# Substitutions in a minibinder against a DUF1573 domain-containing protein

The target is a DUF1573 domain-containing protein from a Chitinophagaceae bacterium, and the sequence used here may be a single domain of it.

Target sequence: MQWLDSVVNFGTINFGEKVEIKYKFKNIGDFPLVLTNVVPGCGCTVTDFTSAPIAPKEEGYITATFDSNRSHGGVVRKSIYCQTNTKFKQKHELVFTGEVRDCNSCDY

The starting binder is a helical miniprotein of 75 residues: SREDARFERRYTRIFAAMAAMLDEKYGLRSPEGRRRFLEQMEENLRLLQAQFSSPRRRAMLRRIHDRAVARRLAQ

Here is the predicted structure of the unmutated complex.
Amino acid sequence: MQWLDSVVNFGTINFGEKVEIKYKFKNIGDFPLVLTNVVPGCGCTVTDFTSAPIAPKEEGYITATFDSNRSHGGVVRKSIYCQTNTKFKQKHELVFTGEVRDCNSCDY
Amino acid sequence: SREDARFERRYTRIFAAMAAMLDEKYGLRSPEGRRRFLEQMEENLRLLQAQFSSPRRRAMLRRIHDRAVARRLAQ
């Protein structure tokens, strides 16, 4: 398994906006690859992912939708955790970063 | 439960796809192909079972696996 993108900067958004982040990966192994679990680190994020097995040499994805209404203003760094059916490393951390603007009073 | 039904549907599809891929790779007509197919299907089952701590979920995976293997061997 090889991540093509494991850290994504979504740039700057205004408070109240949502942003979609996409992580791509490739099955560089010899057997079908399965994402068994995908869990966002906060309730501010909803995830979707390739539910079918990914054949050797093919790509899969994880998509995260970050809702800035359910988070804080300022600099954002959040994680998404996933698990795979791979022998040597079953647990993976994906990260997205960015900034939420126009909410000086939303810090509390 | 709805959660159990979703799990059953997802892993039935997964094991059916795995069996199809390994059947294509090894071929079930020869004794060697069948042996490799069975070995790899069992290895994939063990890797998937390791992702779940629940004995009930592991047993579900075994049943789903066995059904997919039996279906391929009967063709």
């Amino acid at each position: 398994m090889q991540w093509l993108d494991s850290v994504v900067n979504f740039g700057t958004i205004n408070f109240g906006e949502k942003v979609e982040i996409k992580y791509k990966f490739k099955n560089i192994g010899d057997f079908p690859l399965v994402l068994t679990n995908v869990v966002p680190g906060c309730g501010c994020t909803v995830t979707d992912f390739t539910s079918a097995p990914i054949a050797p040499k093919e790509e899969g994805y994880i998509t995260a939708t970050f809702d800035s209404n359910r988070s804080h203003g300022g600099v954002v760094r959040k994680s998404i955790y996933c698990q795979t059916n791979t022998k040597f490393k079953q647990k993976h951390e994906l990260v997205f970063t960015g900034e939420v603007r126009d909410c000086n009073s939303c810090d509390y | 439960s709805r959660e159990d039904a979703r799990f059953e549907r997802r892993y039935t599809r997964i094991f059916a796809a795995m069996a199809a891929m390994l059947d294509e790779k090894y071929g079930l007509r020869s004794p060697e192909g069948r042996r490799r197919f069975l070995e790899q299907m069992e290895e994939n089952l063990r890797l998937l079972q390791a992702q779940f701590s629940s004995p009930r979920r592991r047993a579900m995976l075994r049943r789903i696996h066995d059904r997919a293997v039996a279906r391929r061997l009967a063709q």

The site on the target combines loop residues, including F31, P32, V34, L35, S51, P53, A55, N85 and K87, with strand residues such as T36, Q83 and T84. The binder meets it with helices 1 and 2.

None of these binders has been made or assayed, so every structure and binding effect is a prediction. Substitutions always refer to the binder. Each design is built on and compared with the reference, the best design up to that point.

## Design 1: I14M

Given I14M, the variant is expected to fall far short of the reference in binding the target. In helix 1 of the starting binder, I14 rests against target V34 and P53. With methionine, no reliable bound arrangement emerges. Both side chains are hydrophobic, so the inference is that this spot suits the compact, branched shape of isoleucine better than a long, flexible chain.

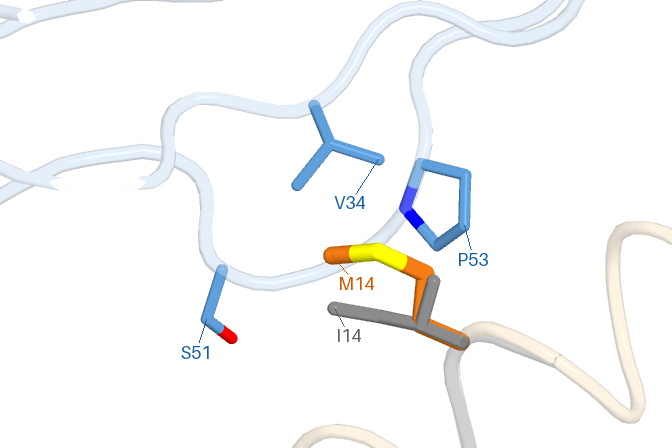
I14M, overlaid on the reference pose near target V34, S51 and P53, with the old side chain gray, the new one orange and target residues blue. Throughout, dashed lines are the polar contacts of just the one model drawn; a bond that most other predictions lack is treated as absent in the text.

## Design 2: Q51N

Q51N likely favors complex formation. On helix 2, Q51 lies against target T36 and hydrogen-bonds to Q83 and the T84 backbone. N51 keeps the T36 packing and the backbone bond, but trades the bond to Q83 for one to T36. Binder E43 also gains contact with target F31. The shorter amide may fit these strands more closely, with less flexibility to give up. Q51N is carried forward.

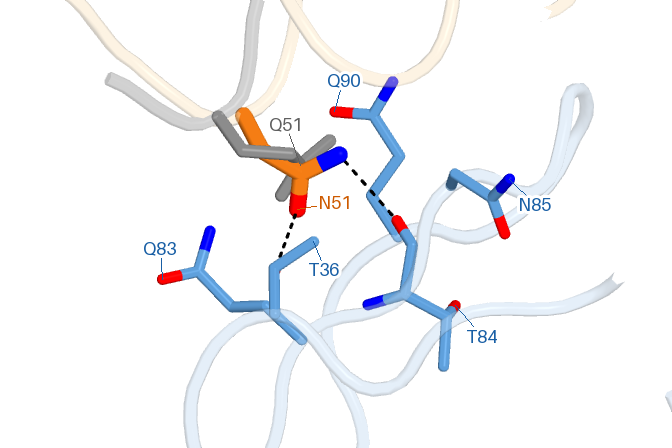
Q51N among target T36, Q83, T84, N85 and Q90.

## Design 3: M21Y+E43V+N51D

Carrying M21Y+E43V+N51D, the variant is probably a much weaker binder than the reference. Beforehand, binder M21 covers target P32, P53 and A55, E43 touches F31, and N51 bonds to T36 and T84. Afterward, the complex cannot be modelled with any certainty. Tyrosine adds bulk, valine shortens the reach, and aspartate replaces a hydrogen-bond donor with a negative charge, but their effects cannot be separated.

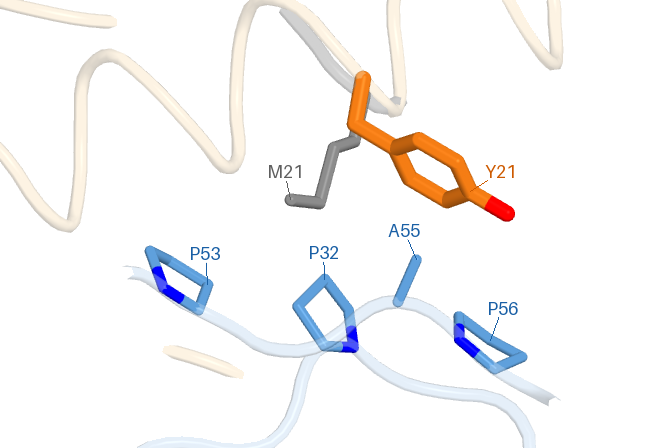
M21Y, overlaid on the reference pose beside target P32, P53, A55 and P56.

## Design 4: R10T

Given R10T, the variant is expected to bind the target less well than the reference. R10 reaches from helix 1 to hydrogen-bond with the backbone of target L35. T10 makes no lasting contact, and binder E43 loses target F31. Threonine is polar, but presumably too short to span the gap.

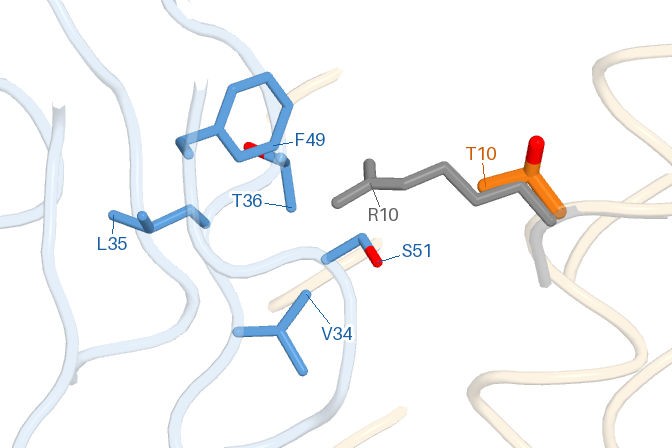
R10T near target V34, L35, T36, F49 and S51.

## Design 5: F52L

F52L likely disfavors complex formation. F52, in the loop after helix 2, only grazes target T36, and L52 has no persistent contact. Binder M18 gains target V34, N51 shifts its packing from T36 to Q83, and E43 loses F31. So slight a direct contact hardly explains the result, though the aromatic ring may help position the neighboring N51.

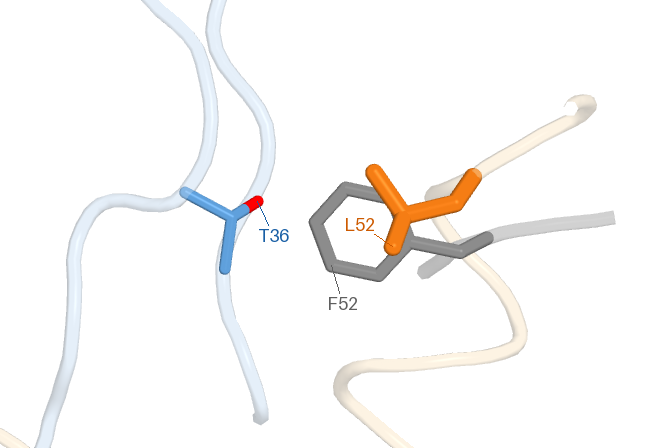
F52L beside target T36.

## Design 6: A50N

Carrying A50N, the variant is probably no different in binding strength from the reference. Alanine and asparagine at this helix 2 position both just brush target Q90. The added amide finds no hydrogen-bond partner, consistent with a position on the rim of the interface. A50 stays.

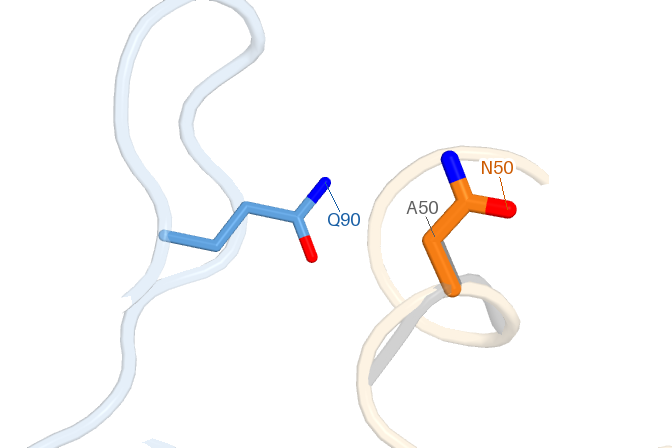
A50N beside target Q90.

## Design 7: N51L

Given N51L, the variant is expected to bind far more weakly than the reference. N51 hydrogen-bonds to target T36 and the T84 backbone, whereas the leucine variant yields no trustworthy pose. Leucine is roughly similar in outline but cannot form side-chain hydrogen bonds. It may cover polar target groups while leaving them without a partner.

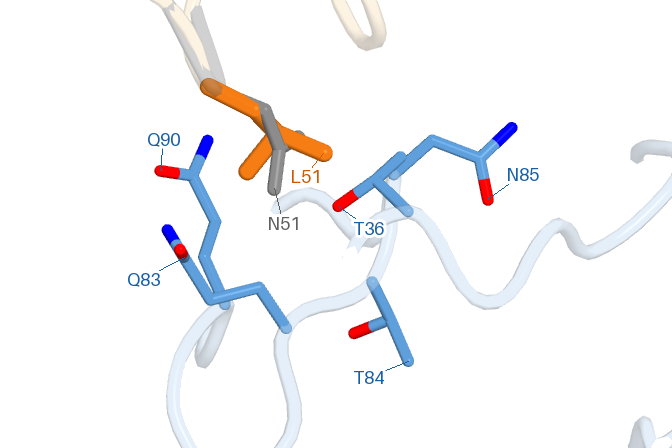
N51L, overlaid on the reference pose among target T36, Q83, T84, N85 and Q90.

## Design 8: N44Q

N44Q likely promotes complex formation. From helix 2, N44 only skims target F31 and P32, while Q44 hydrogen-bonds to target N85. Binder E43 loses its contact with F31. One extra methylene apparently brings the amide within reach of a partner, so the useful length of an amide depends on where it sits. N44Q joins Q51N in the reference.

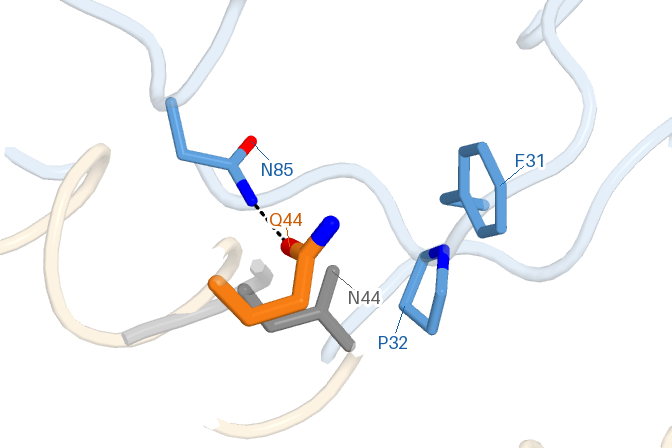
N44Q near target F31, P32 and N85.

## Design 9: Y11W+L48I+R57H

Carrying Y11W+L48I+R57H, the variant is probably a stronger binder than the reference. On helix 1, Y11 scarcely reaches target T36, but W11 lies against both V34 and T36. On helix 2, L48 contacts target V34 and N85, whereas I48 contacts T36. Position 57, in helix 3, has no consistent target contact with either residue. Elsewhere, binder L22, K25 and N51 gain packing against target P32, F31 and Q83, respectively.

The broad indole and the branched isoleucine may together cover the V34 and T36 surface better, but no single substitution can be credited. All three are carried forward.

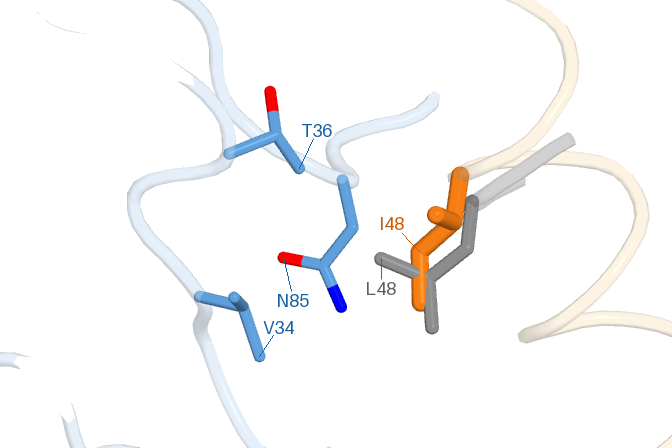
L48I near target V34, T36 and N85.

## Design 10: I14K

Given I14K, the variant is expected to fall short of the reference in binding. K14 gives up the packing of I14 against target V34 and P53, and hydrogen-bonds to the backbone of target S51. Binder M18 picks up V34 and P53, and the L47 backbone bonds to target Q90, but R10 loses its bonds to the target backbone at L35 and T36. As with methionine, a long chain seems a poor replacement for the compact isoleucine.

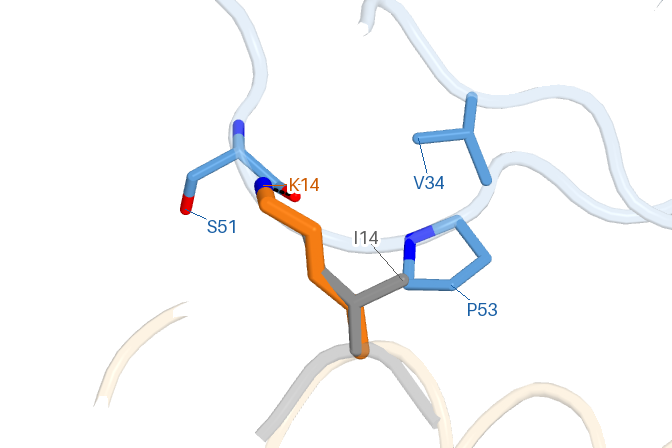
I14K near target V34, S51 and P53.

## Design 11: Q40Y

Q40Y likely works against complex formation. Q40, on helix 2, leans on target F31. Y40 touches both F31 and P32, and the backbone of binder L47 gains a bond to target Q90. These added contacts do not account for the predicted loss, and they show that touching more of the target need not help.

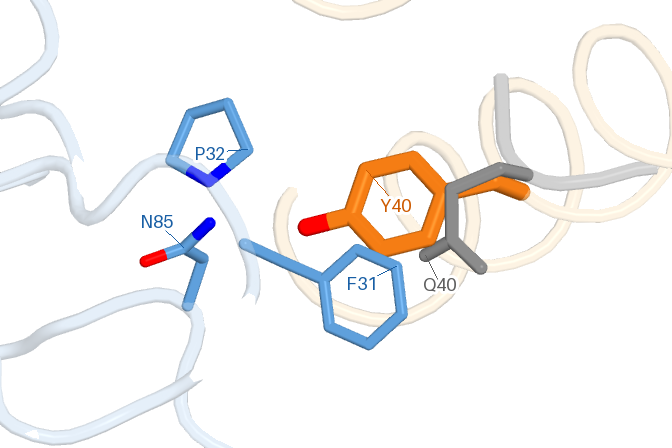
Q40Y near target F31, P32 and N85.

## Design 12: Q40I

Carrying Q40I, the variant probably binds about as strongly as the reference. I40 meets target F31 just as Q40 does, while binder K25 loses its contact with that ring. A hydrophobic side chain of moderate size appears acceptable here but offers no advantage. Q40 stays.

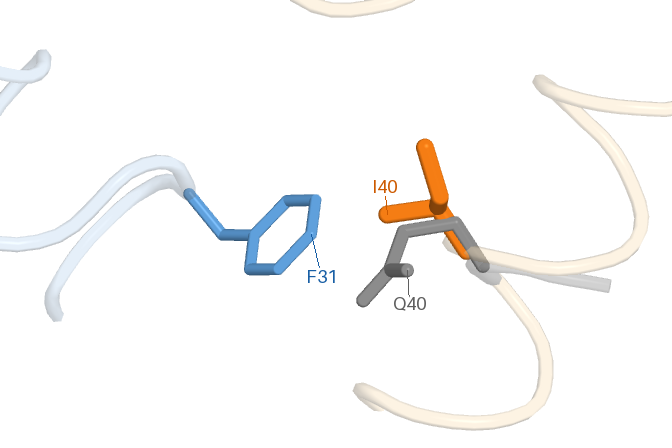
Q40I beside target F31.

## Design 13: R10K+Q44E+L47N

Given R10K+Q44E+L47N, the variant is expected to trail the reference in binding. R10 bonds to the target backbone at L35 and T36, but K10 makes only glancing contact with T36. E44 preserves the bond of Q44 to target N85. On helix 2, L47 lies against target N85 and K87, whereas N47 retains only N85. Binder N51 also stops packing against target Q83. Losing either the guanidinium bonds or the nonpolar cover on K87 could be responsible, and the new charge at 44 cannot be ruled out.

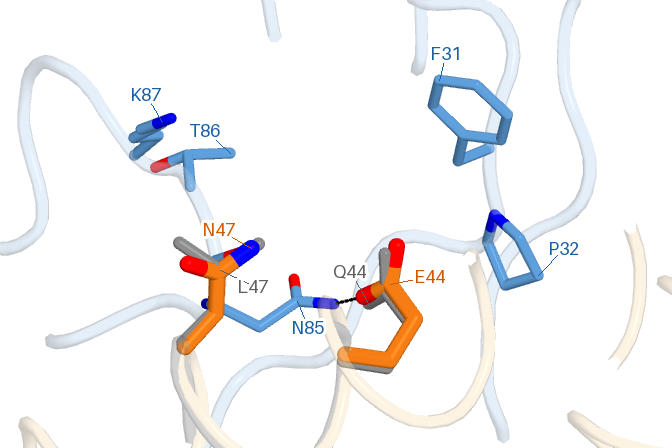
L47N and Q44E near target F31, P32, N85, T86 and K87.

## Design 14: R13N

R13N likely leaves complex formation essentially unaffected. R13, on helix 1, has only marginal contact with target S51, and N13 has none that persists. This arginine seems to contribute little, unlike R10 one turn away. The reference keeps R13.

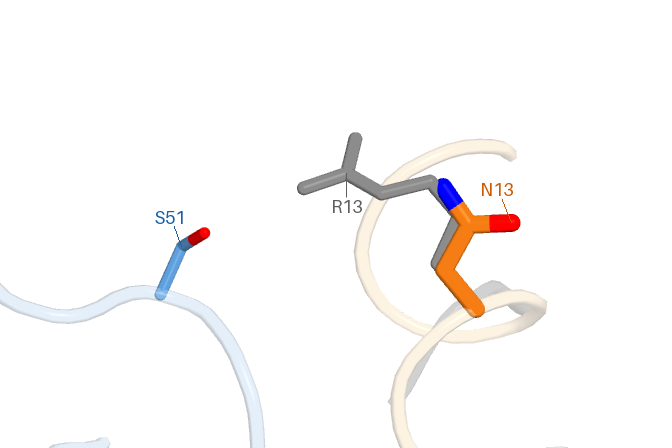
R13N beside target S51.

## Design 15: L22I

Carrying L22I, the variant is probably on a par with the reference as a binder. Both isomers sit against target P32 from helix 1. Binder M18 gains contact with target P53, and Y26 with F31, without an evident benefit. This position appears to accept either branching pattern, and L22 stays.

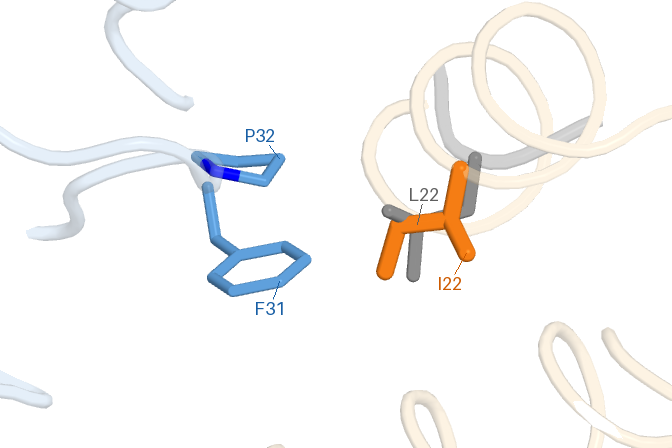
L22I near target F31 and P32.

## Design 16: R10I

Given R10I, the variant is expected to bind less well than the reference. The bonds from R10 to the target backbone at L35 and T36 disappear, and I10 finds no stable contact. A new bond from the binder's L47 backbone to target Q90 does not appear to compensate. Together with threonine, this suggests that the position needs both reach and hydrogen-bond donors.

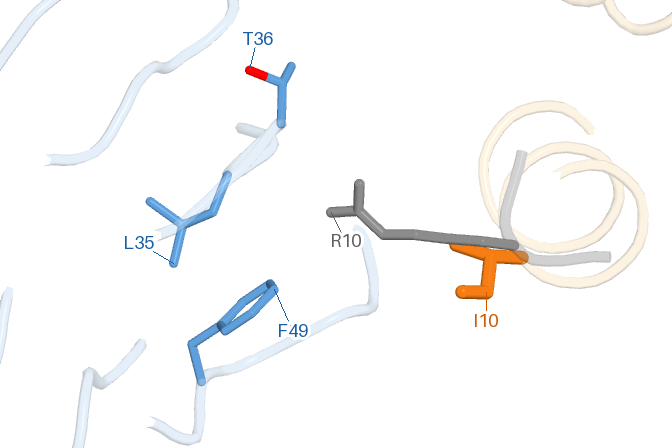
R10I near target L35, T36 and F49.

## Design 17: Q44N

Q44N likely disfavors complex formation. Restoring the starting residue reduces the hydrogen bond with target N85 to a faint touch. Binder M18 gains target P53 and the L47 backbone bonds to Q90, yet the predicted balance is unfavorable. The preference for the longer amide thus holds in a second sequence background.

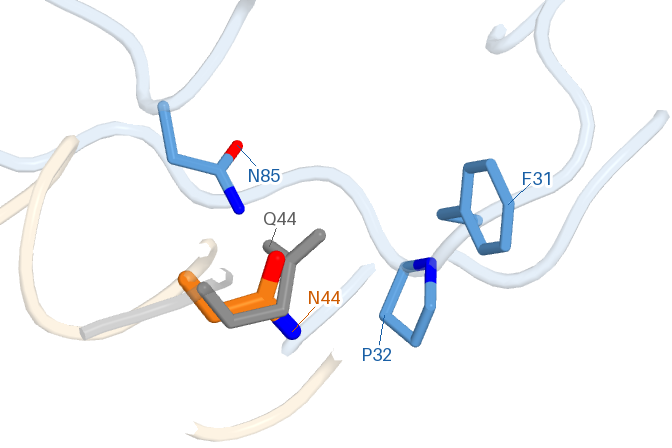
Q44N near target F31, P32 and N85.

## Design 18: L22N+Q44E+L47I

Carrying L22N+Q44E+L47I, the variant is probably a far weaker binder than the reference. N22 loses the contact of L22 with target P32. E44 lacks the bond of Q44 to target N85 and merely brushes F31. I47, like L47, touches target N85 and K87. Binder E43 gains a salt bridge with K87, while M21 loses target P53. Weaker nonpolar cover on the prolines and the missing N85 bond are plausible causes, though neither is isolated.

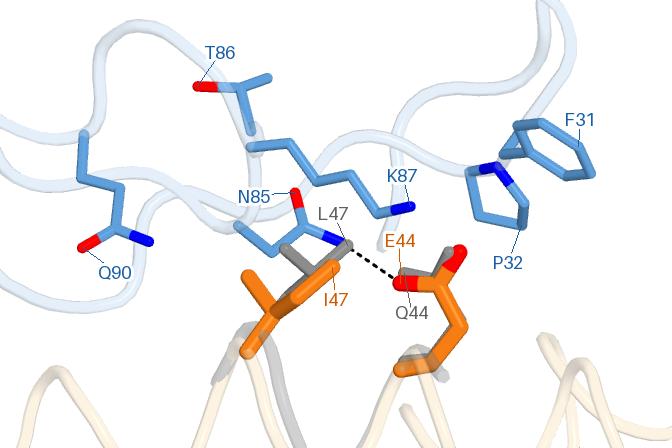
L47I and Q44E near target F31, P32, N85, T86, K87 and Q90.

## Design 19: N51V

Given N51V, the variant is expected to fall short of the reference in binding. In this reference, N51 hydrogen-bonds to target T36, Q83 and the T84 backbone. V51 still nestles against T36 and Q83 but makes none of those bonds. As with leucine, nonpolar bulk seems unable to stand in for the amide.

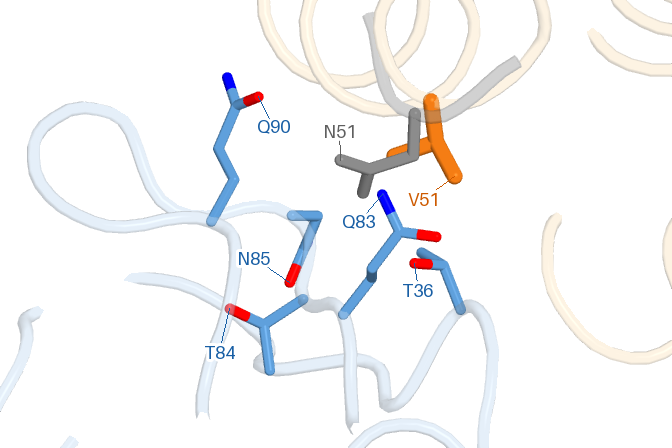
N51V among target T36, Q83, T84, N85 and Q90.

## The resulting binder

The best design overall is design 9, which carries Y11W+N44Q+L48I+Q51N+R57H. It is predicted to bind far better than the starting binder, and its modelled interface is well defined.

Final sequence: SREDARFERRWTRIFAAMAAMLDEKYGLRSPEGRRRFLEQMEEQLRLIQANFSSPRHRAMLRRIHDRAVARRLAQ

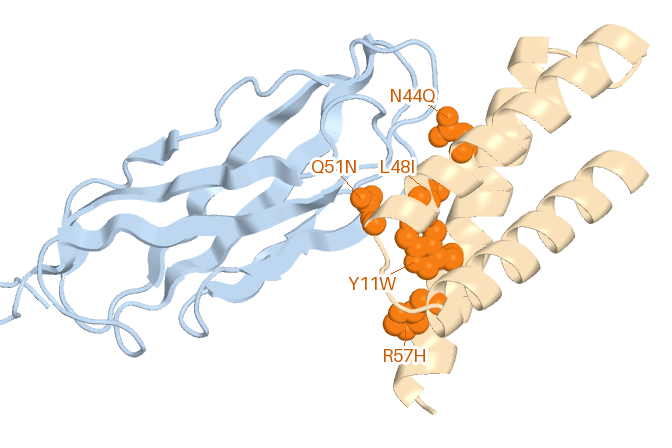
The whole final complex, with the target pale blue, the binder pale orange and side chains that differ from the start as orange spheres.

## What the target wants from a binder

The predictions favor a nonpolar face on helix 1, laid over target P32, V34, P53 and A55. Binder I14 is its clearest requirement, preferred to both methionine and lysine. A17, M18, M21 and leucine or isoleucine at 22 complete the face. W11 and I48 extend the cover to target T36, although their support comes only from a combined change.

Around this face, the predictions favor hydrogen-bonding side chains of the right length: arginine at 10 for the target backbone at L35 and T36, glutamine at 44 for target N85, and asparagine at 51 for target T36, Q83 and T84. Binder L47 covers target N85 and K87, and F52 is preferred to leucine despite its slight contact. Positions 13 and 50 tolerate asparagine, and 40 tolerates isoleucine.

The changes to avoid, on these predictions, are short side chains at 10, long flexible ones at 14, tyrosine at 40, a shorter amide at 44 and hydrophobic residues at 51. Acidic residues at 44 and 51 appear only in unfavorable combinations, so their individual cost remains uncertain.